A tyrosine sits on one helix of our target, with glutamates close by on either side, so that an aromatic ring and several negative charges share one small stretch of protein. The target is a HigA family addiction module antidote protein from Chloroflexota, and we will follow a ranked series of variants of a 63-residue minibinder against it.

Here is the target sequence: MATDLRLHSDLAIPPGEYVAEELALRGMSQRELAESLGWPPRALSGFIRGKRRVSADMAIDLERVLGTPAHVWLGLQSEYDLITAVNRRGARATAS

And here is the starting binder: MSYYELARIAFLNGDVESHFYYADKYEELARENASKFTEEDMREYIRGRVQLAHDTFEILYVQ

The two are predicted to dock like this:
């Protein structure tokens, strides 16, 4: 019996897209979020566009301001990294 | 009603056992179907996963 608990997909979505969606739901601007996080605006925009990885420090800040637990942000980053690496190596996640 | 909706309703009603049962079913169904997800399906799944993780954190660490 296969017990592969990994989500098998070749779709790699950067964690920052979920922050952008959260802002839209809350009616909050990127500027307002950056101020609450204590981040430079460029750091936040880079994260949202997928140009910056989630660090542990960032995850803790995101939890403080948005309420999403830090380990969720780190997990999303790890999943993105894994899917991206598998895609780059020419193998697709084919387990079902 | 989807497993996501059932898990959310259970959480809001304070029904911890049902919340965990439906959250587990939500993940199980996603794993079964992930190879066929469109980009929209994946985004929707992750949105739900993030919300249910909030709920779980509230149950375990905030009350």
């Amino acid at each position: 019996m296969a017990t592969d608990l990994r989500l098998h997909s070749d779709l790699a979505i950067p964690p920052g897209e979920y922050v952008a969606e959260e802002l839209a739901l809350r009616g909050m601007s990127q500027r307002e979020l950056a101020e609450s996080l204590g981040w430079p605006p460029r750091a936040l925009s880079g994260f949202i566009r997928g140009k910056r990885r989630v660090s542990a420090d960032m995850a803790i800040d995101l939890e403080r301001v948005l309420g999403t637990p830090a380990h969720v942000w780190l997990g999303l980053q790890s999943e993105y990294d894994l899917i991206t690496a598998v895609n780059r190596r020419g193998a697709r996640a084919t387990a079902s | 009603m989807s497993y996501y909706e059932l898990a959310r309703i259970a959480f809001l009603n304070g029904d911890v056992e049902s919340h965990f049962y439906y959250a587990d079913k939500y993940e199980e169904l996603a794993r079964e179907n992930a190879s066929k997800f469109t980009e929209e399906d994946m985004r929707e799944y992750i949105r739900g996963r993030v919300q249910l993780a909030h709920d779980t954190f509230e149950i375990l660490y905030v009350q």

Every structure and outcome we discuss comes from computational prediction, and none has been checked by experiment. Each trial is compared with the parent sequence, meaning the best design up to that point. As we begin, the binder cannot be placed on the target with any confidence.

## Trial 1: R49W

We first swap Arg49, on the binder's third helix, for tryptophan. Without a reliable placement, we cannot say what the arginine touches. Predicted binding is about the same, and the variant is no easier to place, so we keep the parent sequence.

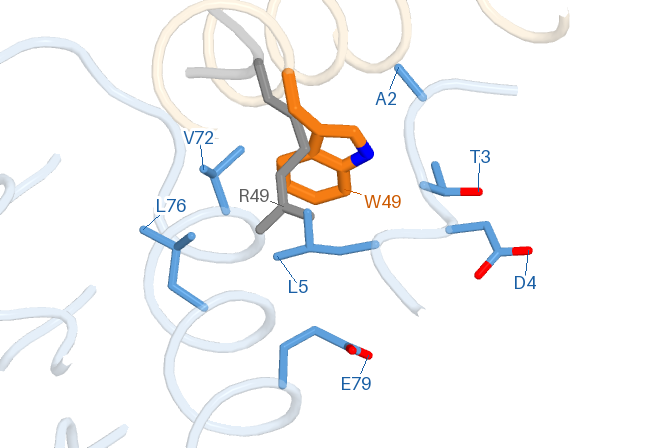
R49W is shown with the old side chain in gray, the new one in orange, and target residues including Val72, Leu76 and Glu79 in blue. Dashes in these pictures mark polar contacts in a single prediction; the text goes by what most predictions agree on, which may be fewer bonds.

## Trial 2: I46V and R49K

Two conservative mutations on the third helix shorten Ile46 to valine and turn Arg49 into lysine. Neither old residue has known partners. Predicted binding hardly moves. The complex remains uncertain, and both mutations are dropped.

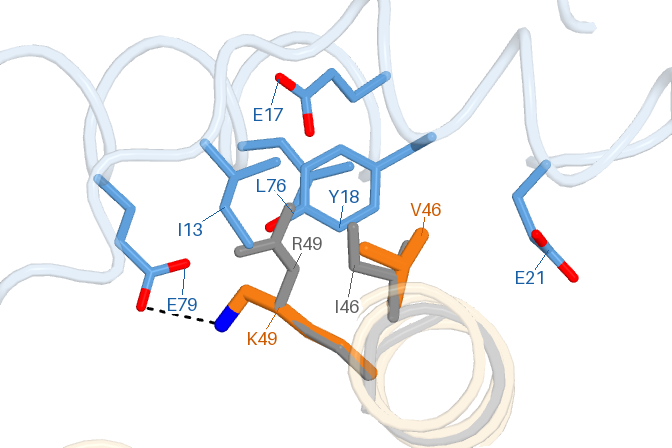
I46V and R49K appear with target Ile13, Tyr18, Glu21 and Glu79, the old binder overlaid on the new pose.

## Trial 3: R31K

On the binder's second helix, Arg31, whose contacts are also unknown, becomes lysine. This leaves predicted binding essentially unchanged. We still have no dependable structure to interpret, and the parent sequence stands.

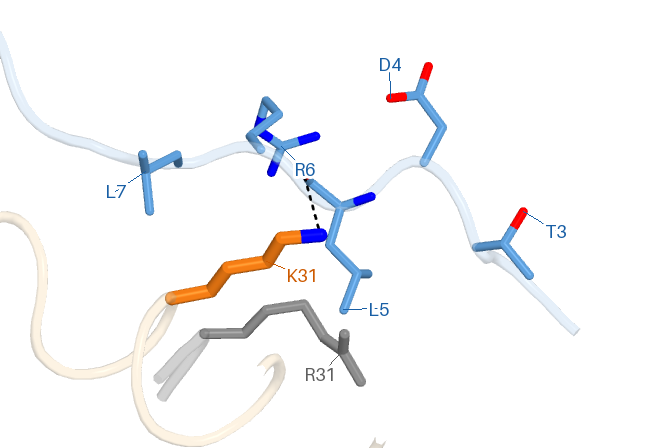
R31K is drawn with the target stretch from Thr3 to Leu7.

## Trial 4: F37M and M42R

Now Phe37, in a binder loop, becomes methionine, and Met42, on the third helix, becomes arginine. Again, we have no contacts for the old residues. Predicted binding is stronger, and both mutations enter the parent sequence.

The binder now has a definite placement. Its Met37 rests against target Leu11, and its Arg42 forms a salt bridge with target Glu17. A flexible nonpolar chain suits a leucine and a positive charge suits a glutamate, so either could help, but we cannot divide the credit.

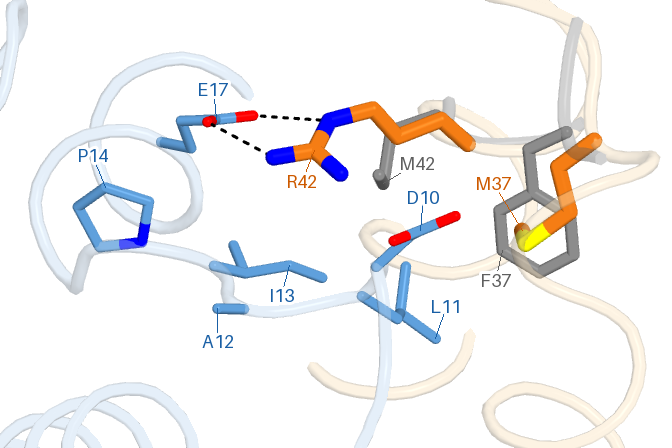
M42R and F37M appear with target Leu11, Ile13 and Glu17, the old binder overlaid on the new pose.

## Trial 5: V50L

Binder Val50, on the third helix, lies against the tyrosine we began with, target Tyr18. We lengthen it to leucine. Predicted binding becomes much stronger, and we carry Leu50 forward.

The leucine still meets Tyr18, while farther along the helix binder Phe57 gains contact with target His71. The longer side chain probably fills the space beside the ring better and lets the helix settle.

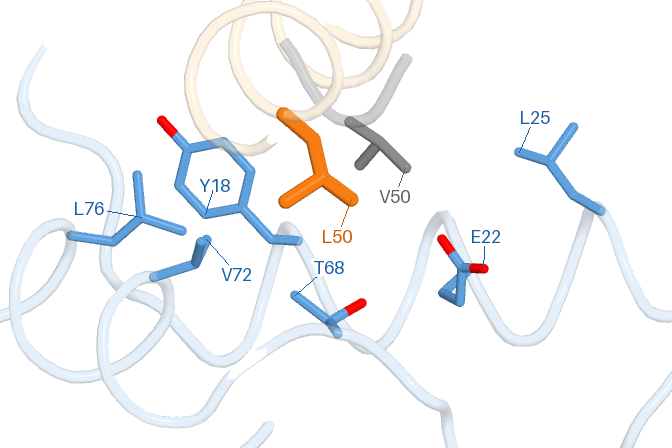
V50L is shown among target Tyr18, Glu22, Thr68 and Val72.

## Trial 6: E27K

Glu27, on the binder's second helix, sits near another negative charge, target Glu79. This mutation reverses its charge. The result is weaker predicted binding, so Glu27 stays.

Lys27 does form a salt bridge with Glu79, while binder Arg31 loses contact with target Ser9. That loss may matter, but the contacts do not clearly explain the result.

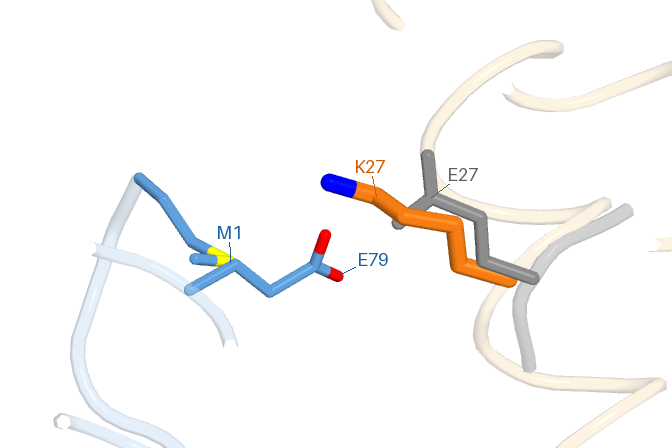
E27K is shown with target Met1 and Glu79.

## Trial 7: A34Y

Binder Ala34, also on the second helix, tucks against Asp10 and Leu11 in a target loop. With tyrosine in its place, predicted binding is weaker, and we keep alanine.

The ring touches Asp10 but not Leu11. On the third helix, binder Ala53 leaves target Val72, and binder His54 moves from target Thr68 to Pro69. The extra bulk may be nudging the whole binder aside.

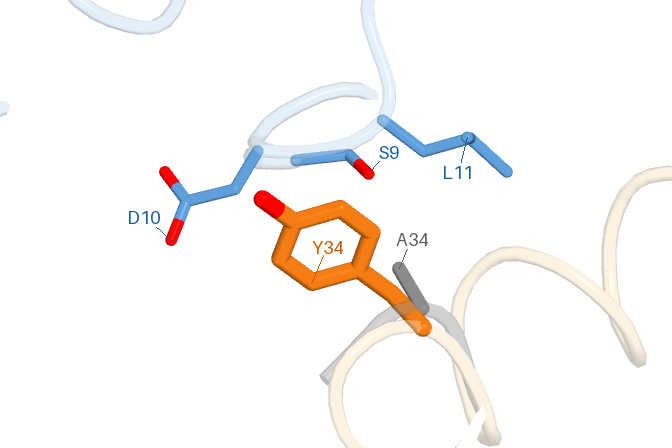
A34Y is drawn beside target Ser9, Asp10 and Leu11.

## Trial 8: R42F and R47P

Here binder Arg42 becomes phenylalanine and Arg47 becomes proline. Arg42 pairs with target Glu17, while Arg47 pairs with target Glu21 and leans on Leu25. Predicted binding is far weaker, and neither mutation is kept.

The binder can no longer be placed reliably. Both positive charges are gone, and proline tends to break a helix, so the damage could come from either mutation or both.

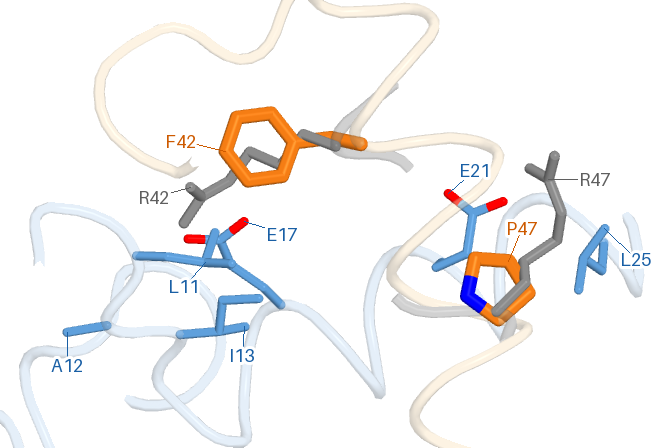
R42F and R47P appear with target Glu17, Glu21 and Leu25, the variant overlaid on the earlier design's pose.

## Trial 9: R43Y

Arg43, on the binder's third helix, lies against target Glu21. Replacing it with tyrosine makes predicted binding much weaker, so the arginine remains.

Tyr43 only grazes Glu21, and binder Ala53 and His54 shift their contacts as in trial 7. Even without a salt bridge, a flexible, positive side chain probably suits this acidic surface better than a rigid ring.

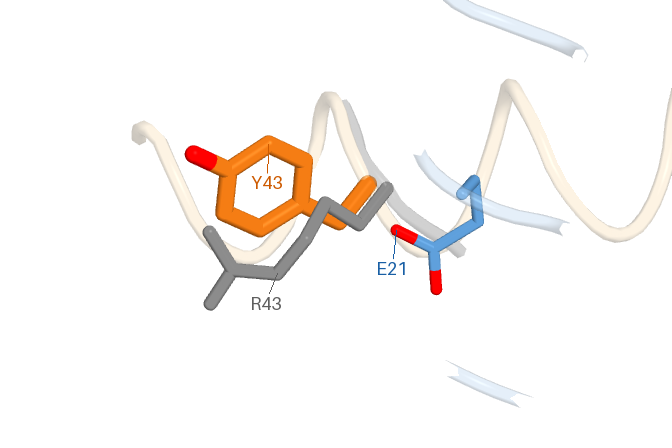
R43Y is shown with target Glu21.

## Trial 10: A30W and R49W

Tryptophan goes in at two binder positions. Ala30, on the second helix, just brushes target Leu11, while Arg49 lies along target Tyr18 and forms a salt bridge with Glu79. We get far weaker predicted binding and discard the pair.

Trp30 finds no consistent partner. Trp49 touches target Tyr18, Val72 and Leu76 but gives up the salt bridge, and binder His54 loses target Thr68. The lost charge or either bulky ring could be responsible. R49W alone made no difference in trial 1, but there we had no defined interface to disturb.

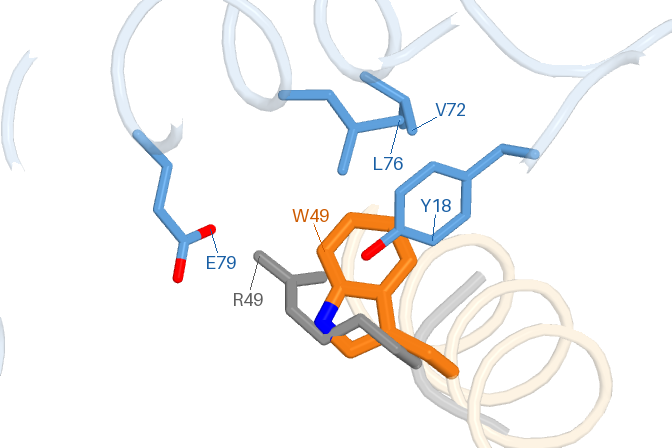
R49W is drawn among target Tyr18, Val72, Leu76 and Glu79.

## Trial 11: F57E

Binder Phe57, on the third helix, rests on target Pro69 and His71, and we change it to glutamate. Predicted binding weakens sharply, so Phe57 is retained.

Glu57 touches both residues and even adds a hydrogen bond to His71. That bond probably cannot repay the loss of a broad nonpolar ring and the cost of partly burying a charge.

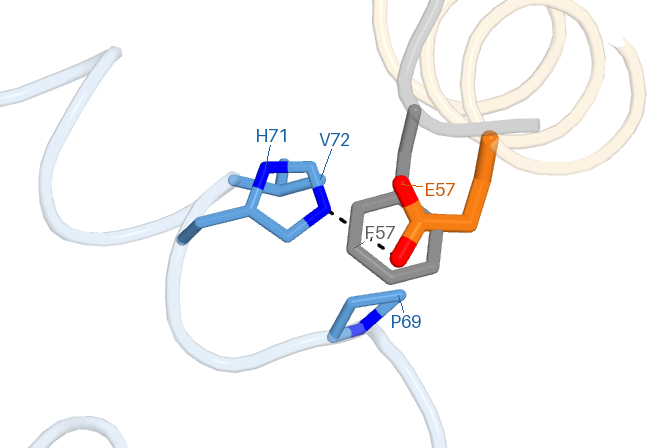
F57E is shown with target Pro69, His71 and Val72.

## Trial 12: R31Y and R49M

Binder Arg31, which touches target Ser9, becomes tyrosine, and binder Arg49, the partner of target Tyr18 and Glu79, becomes methionine. Together they give weaker predicted binding, and the parent sequence is unchanged.

Tyr31 reaches target Leu7, Leu11 and Ile83 and hydrogen bonds to Glu79. Met49 keeps Tyr18 without the salt bridge, and binder Ala53 loses target Val72. The missing charge may outweigh the new contacts, though this trial cannot separate the mutations.

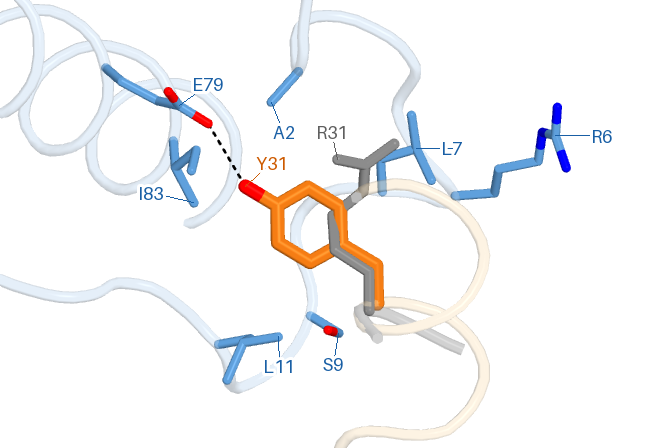
R31Y is drawn with target Leu7, Ser9, Leu11, Glu79 and Ile83.

## Trial 13: R42W

We return to binder Arg42, paired with target Glu17, and make it tryptophan. Predicted binding is much weaker, and we keep arginine.

Trp42 lies against target Leu11, and the salt bridge is gone. Binder Arg31 and Ala34 also lose their contacts with the target loop from Ser9 to Leu11. This single mutation suggests that the charge matters, although the large ring may also crowd that loop.

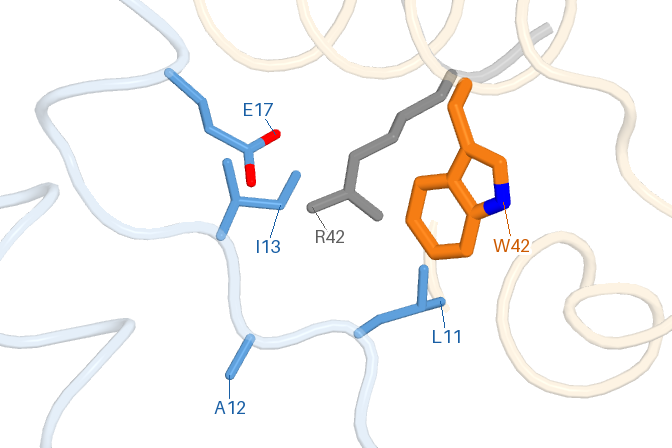
R42W is shown with target Leu11, Ala12, Ile13 and Glu17.

## Trial 14: Y21F

Tyr21, on the binder's second helix, has no lasting contact with the target. Removing its hydroxyl leaves predicted binding about where it was, and the mutation is not adopted.

Phe21 has no steady partner either, which likely explains the indifference. Binder Arg31 loses target Ser9 at no evident cost, making that loss a doubtful explanation for trial 6.

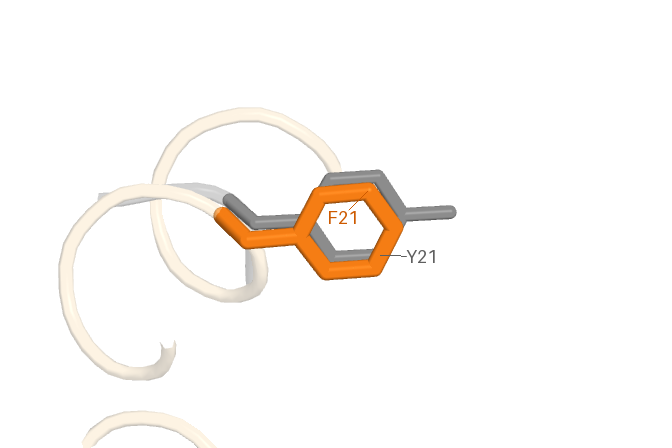
Y21F is shown with no target residue near enough to draw.

## Trial 15: L50Y

Binder Leu50, which sits against target Tyr18, becomes tyrosine. There is no appreciable change in predicted binding, so leucine stays.

Tyr50 touches target Tyr18, Glu22, Thr68 and Trp73, with hydrogen bonds to Glu22 and Thr68. Meanwhile, binder Ala34 loses target Asp10, and binder Ala53 loses target Val72. There seems to be room for a ring, but those losses, or the cost of burying a hydroxyl, may cancel the gains.

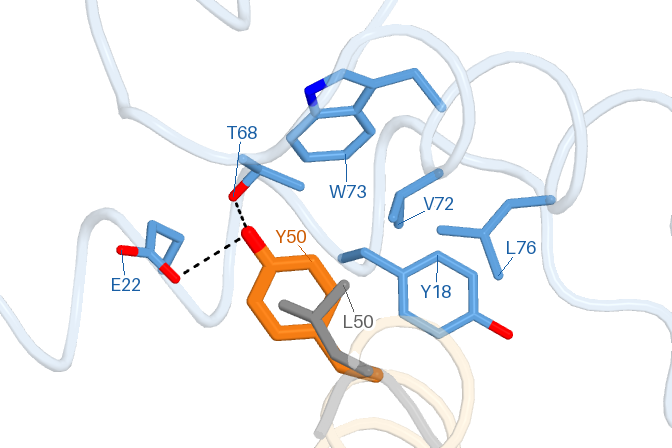
L50Y is drawn among target Tyr18, Glu22, Thr68 and Trp73.

## Trial 16: F57I

Binder Phe57, against target Pro69 and His71, now becomes isoleucine. Predicted binding comes out far weaker, and we keep phenylalanine.

Ile57 touches target Pro69 and Val72 but misses His71, while binder Arg31 picks up target Leu11. Taken with F57E, this suggests that neither being nonpolar nor reaching His71 is enough, and that the flat aromatic ring supplies both.

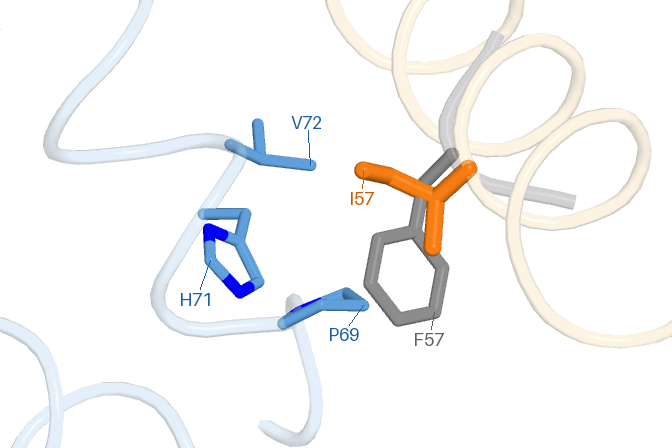
F57I is shown with target Pro69, His71 and Val72.

## Trial 17: R49L

Binder Arg49, with its contacts to target Tyr18 and Glu79, is changed on its own to leucine. Weaker predicted binding follows, so Arg49 stays.

Leu49 keeps Tyr18 but cannot pair with Glu79, and binder Ala34 and Ala53 lose target Asp10 and Val72, respectively. In line with trials 10 and 12, arginine appears to do two jobs, packing with its stem and pairing with its tip.

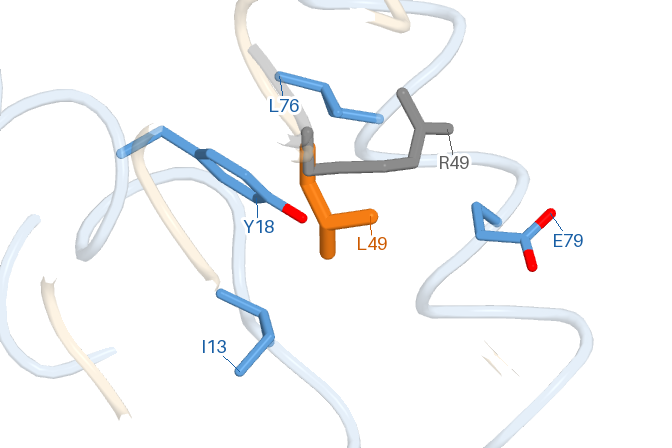
R49L is drawn with target Ile13, Tyr18, Leu76 and Glu79.

## Trial 18: H54I

His54, on the binder's third helix, touches Thr68 in a target loop, and we replace it with isoleucine. Predicted binding is stronger, and Ile54 joins the parent sequence.

Ile54 also touches Thr68, while binder Ala34 loses target Leu11 and binder Ala53 loses target Val72. A branched nonpolar side chain may fit the threonine's methyl group better, but the contacts alone do not explain the gain.

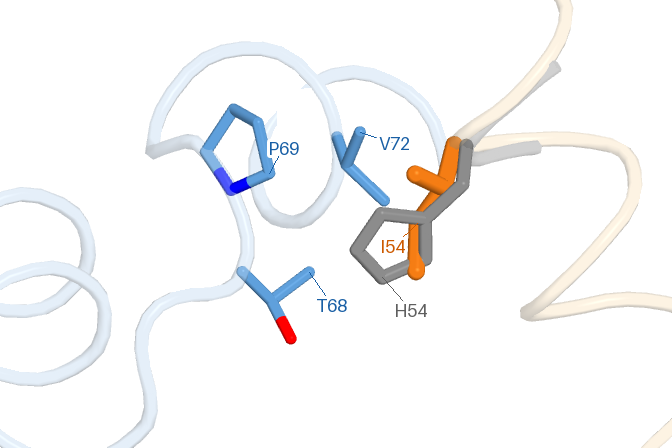
H54I is shown with target Thr68, Pro69 and Val72.

## What the predictions favor

The best design carries F37M, M42R, V50L and H54I. Its interface is confidently modelled, and its predicted binding is far stronger than that of the starting binder.

Here is its sequence: MSYYELARIAFLNGDVESHFYYADKYEELARENASKMTEEDRREYIRGRLQLAIDTFEILYVQ

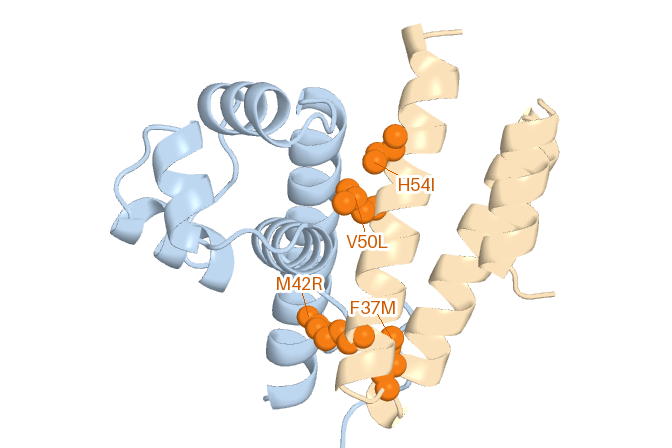
The whole final complex is shown with the target in pale blue, the binder in pale orange, and side chains that differ from the start as orange spheres.

So what does this target want? The predictions favor an interface carried mainly by the binder's third helix, with arginines facing the target's glutamates: Arg42 at Glu17, Arg43 and Arg47 at Glu21, and Arg49 at Glu79 and along Tyr18. Binder Met37, Tyr45 and Ile46 cover the patch around target Leu11 and Ile13, and binder Tyr61 meets target His71, though none of these is tested alone.

At binder position 50, the predictions strongly prefer leucine to valine, with tyrosine about as good as leucine, even though Leu50 is not among the final model's clear contacts. They favor isoleucine over histidine at 54, by target Thr68, and phenylalanine at 57, against target Pro69, His71 and Val72.

They disfavor trading the third helix's interface arginines for aromatic or nonpolar residues, putting a bulky ring at 34, reversing the charge at 27, and probably placing proline within the helix. An added salt bridge or hydrogen bond is not enough reason to keep a mutation, since several variants gain one without any gain in predicted binding.